# Nanobody substitutions at the surface of a DUF493 protein

The target was a DUF493 domain-containing protein from Sphingobacteriaceae. The site addressed by the nanobody (VHH) took in a helical surface, neighbouring strands and their connecting loop, and segments near both ends of the target chain.

Target sequence: MSELNNNINIEDIQDGDNNKDFYTNFREKLIAVEKFPSLYKFKFIVKADLEKIAQVKQVFTHASTKYAEKESSGGKYKSITVETFVNNADEVIDYYKEVSKIESVIML

Starting nanobody: QLQLVESGGGLVQAGGSMRLSCAASRNVNLPVVGWHRQAPGKQRELVAKIVLGVTLNADSVKGRFTISRDNTKNTVYLQMNSLKVEDTAVYYCAAIDEDDFELYWGQGTQVTVSS

Predicted structure:
Amino acid sequence: MSELNNNINIEDIQDGDNNKDFYTNFREKLIAVEKFPSLYKFKFIVKADLEKIAQVKQVFTHASTKYAEKESSGGKYKSITVETFVNNADEVIDYYKEVSKIESVIML
Amino acid sequence: QLQLVESGGGLVQAGGSMRLSCAASRNVNLPVVGWHRQAPGKQRELVAKIVLGVTLNADSVKGRFTISRDNTKNTVYLQMNSLKVEDTAVYYCAAIDEDDFELYWGQGTQVTVSS
């Protein structure tokens, strides 16, 4: 029986999120459902690691920014909700692109 | 513990179609769902996923494969059209559970495309 035990972790799922088609489709969805300018809520999943949490927070420098954190039931991960002011869909996408540079962050 | 069970695989002729299903063992919100595949002697690779309400397909399957989900049945689907011999692989369902944010995998279903 083939071994399915590989080191594929939650972080390995992110590699496709920077695909050009993904952001093109996401932009269209944002424009269709959101009214800009607005306060937009981002949600990210990270390992419960203060350095990773700080890296995510460093992306969001606008004065309107507010955070909420929640630990996973097992304590290995945290969800971070970031609410911040954005002028348009491209700013939302730029934030997702910046956060995607941080290793092991999942966008929800 | 979340369990994912794939079904629908089998033998199909090149140019044909096949639909894979992935049933979740309980009623949960799955914020990220996807299909991966592993061909003999190759590493497991992404085929398609849904994230942020948007689908993403690997370049090798664009225009041919469609991922979808039915939240009322806790089921994720992969519709595969215009199948090629190089699509032969074990196909795995994957999902992230929002309760523990862990990645779960099914046991896989074999898809064999003959010329």
């Amino acid at each position: 029986m083939s071994e399915l035990n590989n080191n594929i972790n939650i972080e390995d799922i992110q590699d496709g999120d920077n695909n050009k088609d993904f952001y093109t489709n996401f932009r269209e969805k944002l424009i269709a459902v959101e009214k800009f300018p607005s306060l937009y809520k981002f949600k990210f999943i990270v390992k419960a690691d203060l350095e990773k949490i700080a890296q995510v927070k460093q992306v969001f420098t606008h004065a309107s920014t507010k955070y909420a954190e929640k630990e996973s039931s097992g304590g290995k991960y945290k969800s971070i909700t970031v609410e911040t002011f954005v002028n348009n869909a491209d700013e939302v996408i730029d934030y997702y692109k910046e956060v995607s540079k941080i290793e092991s962050v999942i966008m929800l | 513990q979340l369990q994912l069970v794939e079904s629908g695989g089998g033998l199909v002729q090149a140019g044909g179609s096949m639909r894979l299903s992935c049933a979740a063992s309980r009623n949960v919100n799955l914020p990220v769902v996807g299909w991966h595949r592993q061909a003999p002697g190759k590493q497991r690779e992404l085929v398609a996923k849904i994230v942020l309400g948007v689908t993403l397909n690997a370049d090798s399957v664009k225009g041919r494969f469609t991922i979808s989900r039915d939240n009322t049945k806790n089921t994720v689907y992969l519709q595969m059209n215009s199948l090629k011999v190089e699509d032969t692989a074990v196909y795995y369902c994957a999902a992230i559970d929002e309760d523990d944010f862990e990645l779960y995998w099914g046991q896989g279903t074999q898809v064999t495309v003959s010329s």

All structures and outcomes described here were predicted computationally, and none was tested by experiment. Each design added a substitution to the best sequence so far, called the working design, and was compared with it. Residues are numbered sequentially along each chain, without an antibody numbering scheme.

## V54K

The CDR2 substitution V54K caused a large decrease in predicted affinity. The valine had rested against F22, N25 and F26 on a target helix, whereas the lysine variant could not be placed reliably on the target. A long, charged side chain was probably a poor match for this largely aromatic patch.

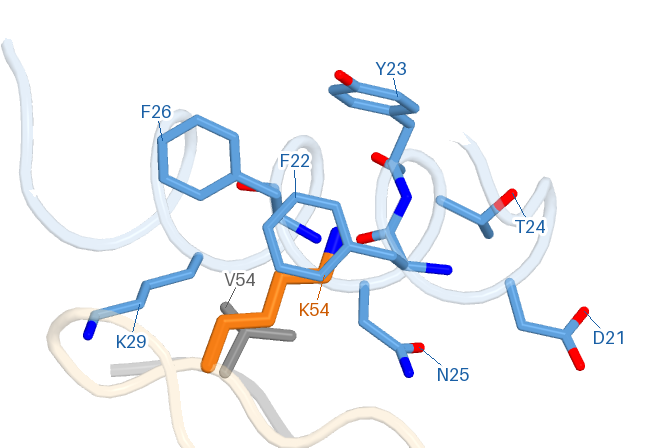
V54K laid onto the earlier pose near target F22, N25 and F26, with the old side chain in gray, the new one in orange and target residues in blue. Dashes in these pictures mark polar contacts in a single prediction; the text goes by what most predictions agree on, which may be fewer bonds.

## L56Q

L56Q, also in CDR2, was predicted to be neutral. Leucine had touched target G16 and F22. Glutamine kept the F22 contact and formed a hydrogen bond to the G16 backbone, while binder V51 lost its own contact with F22. The polar gain may have offset the lost packing, and the starting sequence remained the working design.

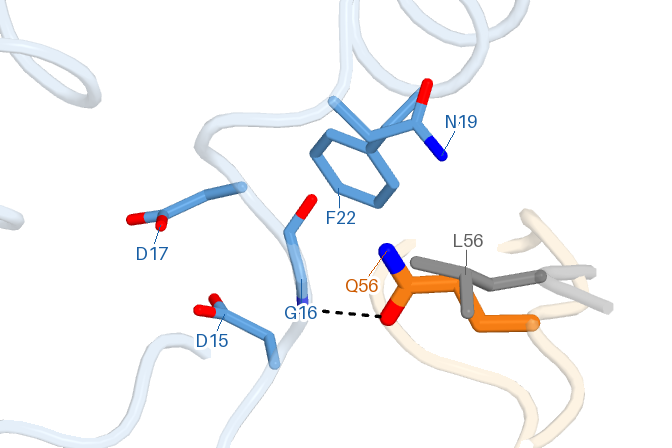
L56Q beside target G16 and F22.

## L52F

With L52F in CDR2, the nanobody was predicted to bind far more weakly. The leucine had nestled among target F22, F26, Y96, M107 and L108, with its backbone hydrogen-bonded to target K29. Phenylalanine left the binding mode uncertain. Since it preserved hydrophobic character, its larger, flatter shape was the likely difficulty.

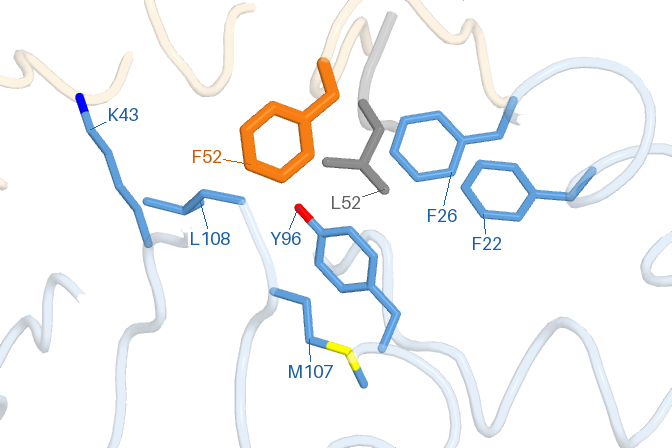
L52F among target F22, F26, Y96, M107 and L108.

## L52Y

L52Y was predicted to be strongly deleterious. No dependable arrangement of the complex replaced the one in which leucine had met target F22, F26 and their neighbours. Tyrosine presumably posed the same steric problem as phenylalanine, with the added burden of a hydroxyl group in nonpolar surroundings.

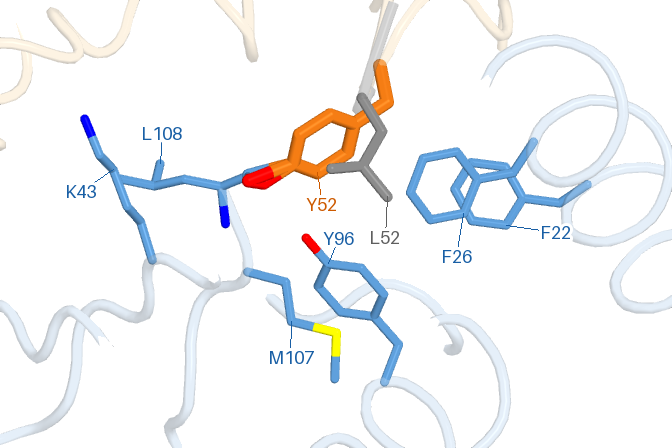
L52Y with target F22, F26, Y96 and L108.

## F101V

Predicted affinity increased with F101V in CDR3. Phenylalanine had lain against target I45, S72, Y77 and S79, on the strands and adjoining loop, and valine retained all of these except Y77. Elsewhere, binder I96 gained contact with target L108, binder E98 met target K43, and binder D100 formed a main-chain hydrogen bond with the backbone of target S73.

The smaller, β-branched side chain may have let CDR3 settle more closely against the target. F101V was carried forward in the working design.

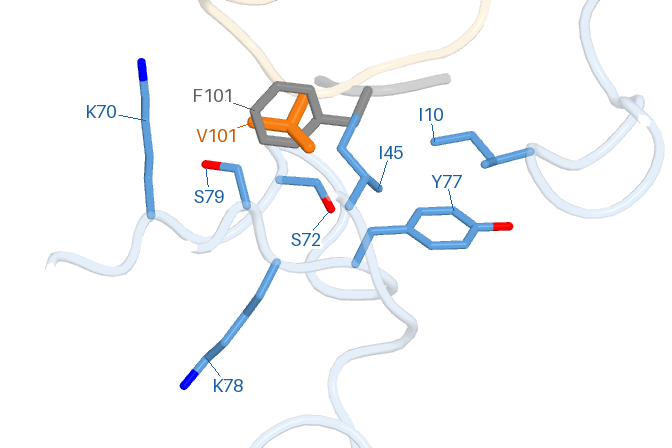
F101V near target I45, S72, Y77 and S79.

## L52W

Placing tryptophan in CDR2 with L52W sharply decreased predicted affinity. In the working design, the leucine contacted target F22, F26, Y96 and L108 and kept its backbone bond to K29. The variant had no well-defined position on the target, consistent with a pocket unable to accommodate an aromatic ring.

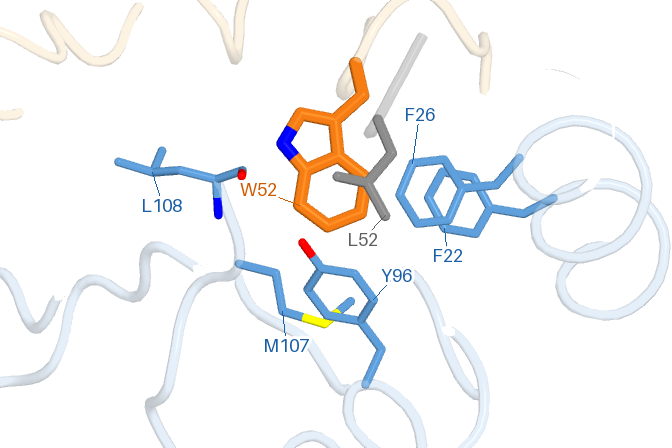
L52W among target F22, F26, Y96 and L108.

## L103I

The design carrying L103I in CDR3 was predicted to bind more weakly. Leucine had engaged N9, I10 and I13 in the target's N-terminal segment, but isoleucine only grazed target Y77 and I106, and the nanobody shifted on the site.

Binder R44 and W105 lost target I8, and binder I96 lost target I13. New contacts from binder L52, L56 and V101 to target M107, N18 and Y77, respectively, apparently did not make up for the reduced contact with the N-terminal segment.

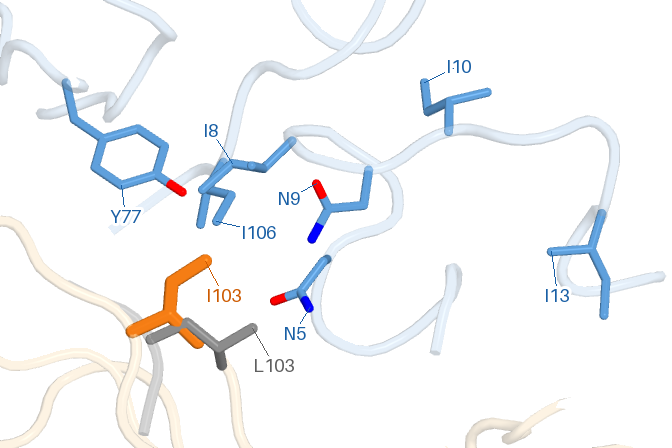
L103I with target N9, I10, I13, Y77 and I106.

## L52N

A steep fall in predicted affinity followed L52N. Leucine's contacts with target F22, F26, Y96 and L108 gave way to a complex that could not be modelled with confidence. Asparagine is close to leucine in size but ends in a polar amide, which suggested that the pocket required nonpolar character as well as suitable dimensions.

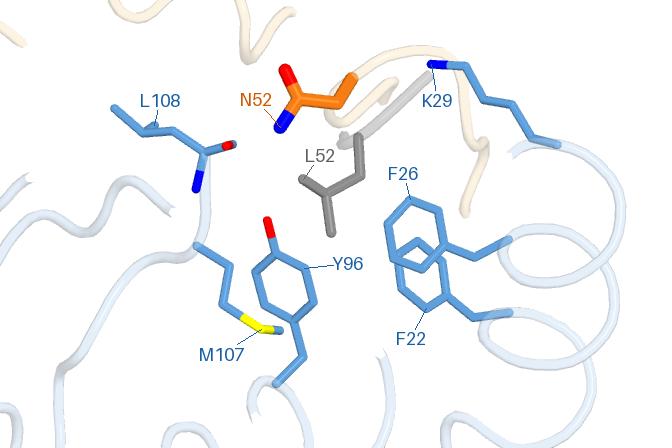
L52N overlaid on the earlier pose, near target F22, F26, Y96 and L108.

## L103E

L103E was predicted to be deleterious. Glutamate exchanged leucine's contacts with target N9, I10 and I13 for one with target L4, and the nanobody moved. Binder V32 reached target I8 and binder G53 and V54 engaged target K29, but binder R44 lost target I8 and binder I96 lost target I13 and L108. A carboxylate was probably ill suited to the isoleucines of the target's N-terminal segment.

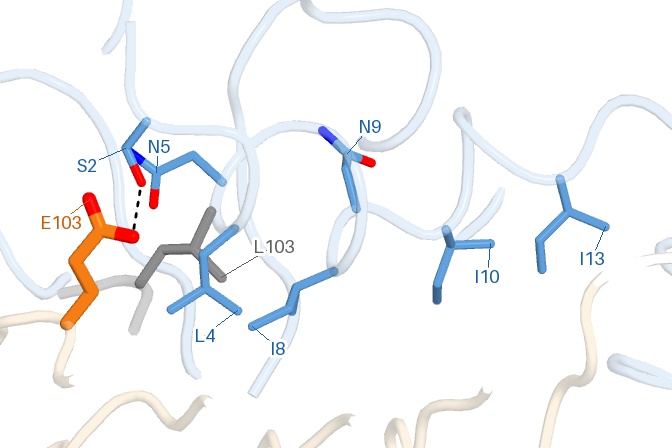
L103E beside target L4, N9, I10 and I13.

## L52E

The L52E design was predicted to bind much more weakly. Where leucine had occupied the hydrophobic pocket around target F22 and F26, glutamate yielded no trustworthy placement of the nanobody. The cost of stripping water from a charged group to bury it there was a plausible cause.

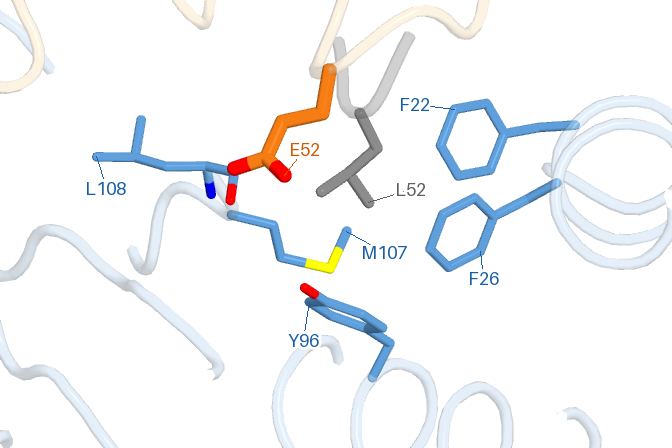
L52E superimposed on the earlier pose, with target F22, F26, Y96 and L108.

## L103V

L103V left predicted affinity essentially unchanged. Valine made no persistent contact with the target, although leucine had reached target N9, I10 and I13. Those contacts thus seemed dispensable, and the penalties for isoleucine and glutamate may have owed more to the accompanying shifts of the nanobody. The working design kept leucine.

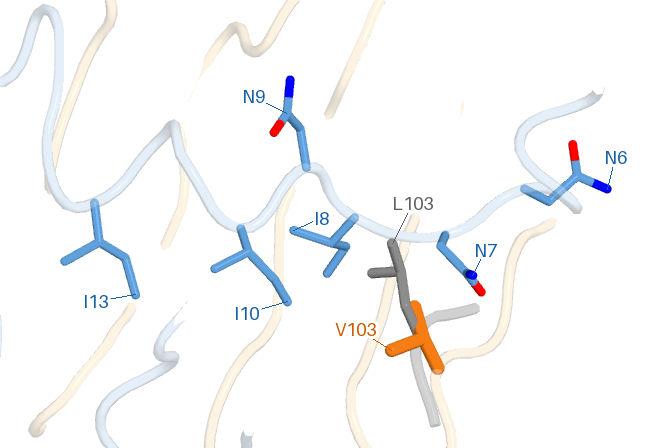
L103V near target N9, I10 and I13.

## G53D

In CDR2, G53D decreased predicted affinity. Glycine had only brushed target K29, whereas aspartate formed a hydrogen bond to it through the binder backbone, with no salt bridge. The contacts did not explain the loss. Glycine may have allowed a loop conformation that was less favorable with a side chain present.

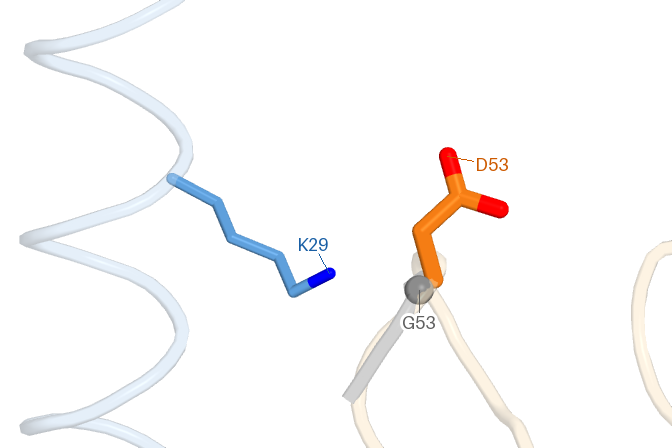
G53D next to target K29.

## D100E

The conservative CDR3 substitution D100E was predicted to be neutral and was not retained. The backbone hydrogen bond between aspartate and target S73 was replaced by glancing contact with target S72 and S73. That bond therefore appeared to contribute little on its own.

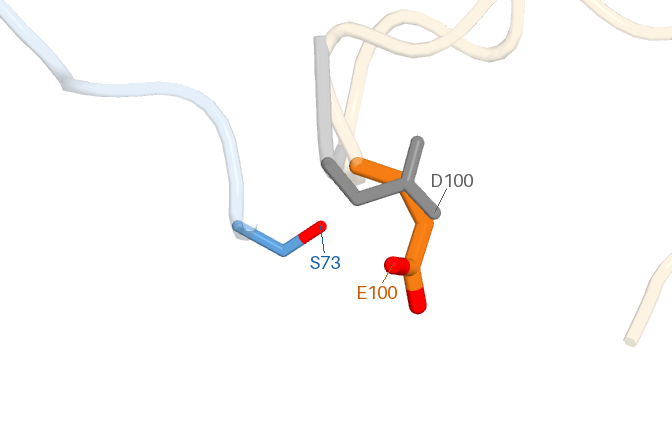
D100E next to target S73.

## V54L

With V54L, the nanobody was predicted to bind more weakly. Leucine touched the same target residues as valine, F22, N25 and F26, and binder V101 even gained contact with target K70. The contacts alone offered no explanation, though the compact valine may have fitted the helix surface with less strain.

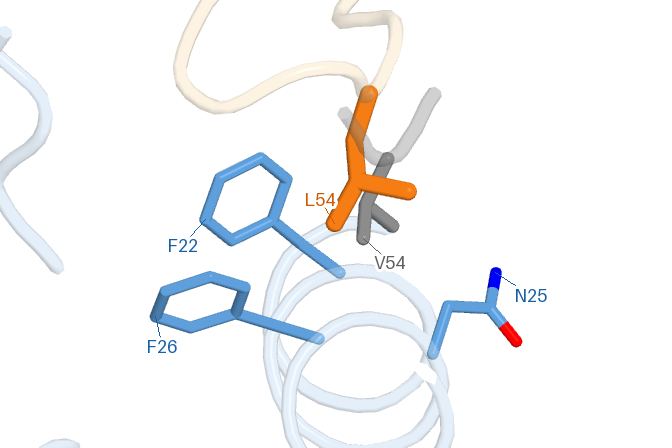
V54L against target F22, N25 and F26.

## A94L

A94L, at the base of CDR3, was predicted to be beneficial. Alanine had made no lasting contact with the target, but leucine reached target I13, which binder I96 relinquished. Binder L56 also gained target N19, and binder V101 gained target K70 and K78.

The longer aliphatic side chain plausibly gave I13 a better hydrophobic partner and allowed small adjustments across the interface. The working design became F101V+A94L.

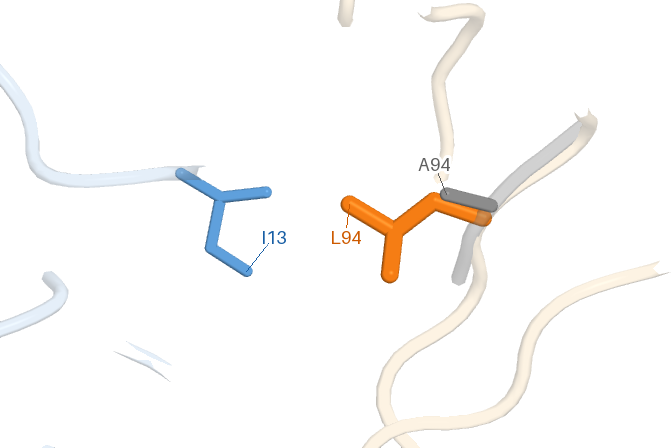
A94L beside target I13.

## G53Y

Predicted affinity decreased with G53Y. In place of glycine's light touch on target K29, tyrosine lay against both F26 and K29. Binder R44, K49 and I96 gained interactions with target L4, D17 and I13, respectively. However, the salt bridge from binder K62 to target D21 disappeared, as did the contacts of binder L56 with target N19 and binder L94 with target I13.

As with aspartate, added local contact brought no predicted benefit, which again suggested that this turn of CDR2 was best served by glycine.

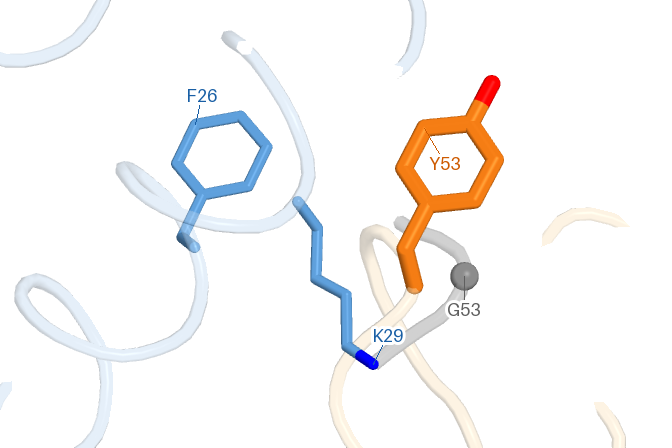
G53Y with target F26 and K29.

## L103I with F101V+A94L

Added to F101V+A94L, L103I increased predicted affinity. In this background leucine had contacted target I13 and Y77. Isoleucine kept only Y77, and binder E98 lost its packing against target K43, so the contacts did not account for the gain.

The same substitution had been predicted to be deleterious before A94L, the only sequence difference between the two backgrounds. With binder L94 covering target I13, position 103 may have been free to favor a shape suited to Y77. The working design became F101V+A94L+L103I.

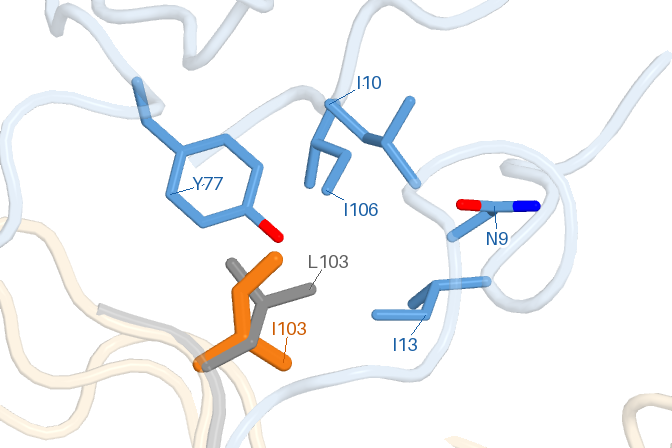
L103I near target I10, I13, Y77 and I106.

## V54F

V54F was predicted to be highly deleterious. Phenylalanine kept valine's contacts with target F22, N25 and F26 and extended to K29, while binder V101 gained target Y77. The broader contact did not explain so large a loss, but together with V54L it suggested that extra bulk disturbed the seating of CDR2 on the helix.

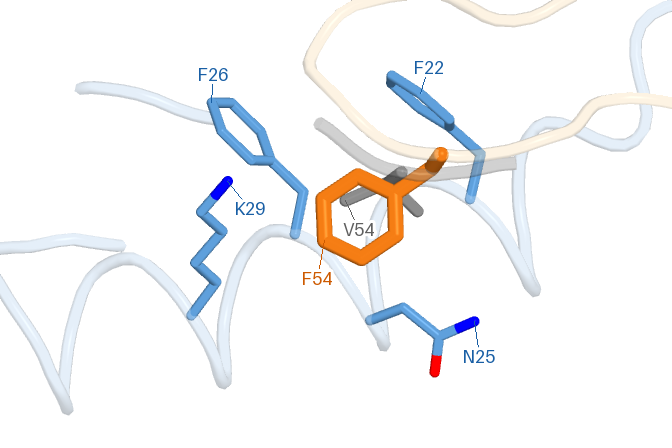
V54F against target F22, N25, F26 and K29.

## D100Q

D100Q made no appreciable difference to predicted affinity. Glutamine preserved the backbone hydrogen bond with target S73 and added a further bond to that residue, while binder E98 and V101 picked up packing with target K43 and Y77. The position seemed tolerant of polar side chains with or without a charge, and aspartate was kept.

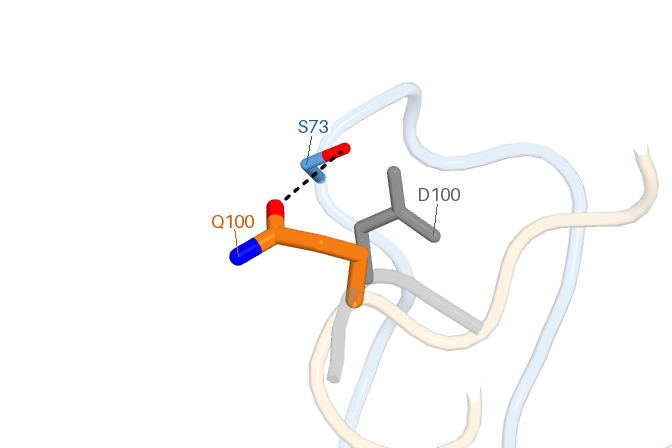
D100Q beside target S73.

## The F101V+A94L+L103I complex

The best design overall was F101V+A94L+L103I, which was predicted to bind far more tightly than the starting nanobody.

Final nanobody: QLQLVESGGGLVQAGGSMRLSCAASRNVNLPVVGWHRQAPGKQRELVAKIVLGVTLNADSVKGRFTISRDNTKNTVYLQMNSLKVEDTAVYYCLAIDEDDVEIYWGQGTQVTVSS

Its interface was modelled with confidence. CDR2 covered the target helix around F22 and F26, and CDR1 residues P31 and V32 met target L108. CDR3, which held all the retained substitutions, spanned the target from I13 to the strands and the loop around S73. In the framework, R44 and W105 contacted target I8, and K62 formed a salt bridge with target D21.

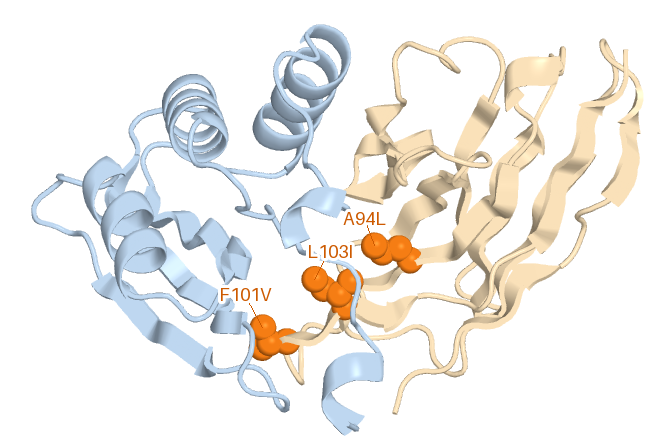
The final complex, with the target in pale blue, the nanobody in pale orange and the side chains that differ from the start as orange spheres.

## What the target wants from a binder

Against the target's F22 and F26 surface, the predictions favored a closely fitted, aliphatic CDR2 with leucine at binder position 52, glycine at 53 and valine at 54. They argued strongly against aromatic, polar or acidic replacements at 52 and against lysine or phenylalanine at 54. Even leucine at 54 was disfavored, as were both side chains tried at 53.

In CDR3, the predictions favored a compact valine at 101 against the target strands and a leucine at 94 long enough to reach target I13. Isoleucine at 103, next to target Y77, was preferred only once binder L94 was present, and glutamate there was disfavored in the background tested. Binder positions 56 and 100 accepted the polar substitutions tried without predicted gain. Overall, the models favored nonpolar side chains sized to their place on the target, and added bulk was best avoided in CDR2 even when it created new contacts.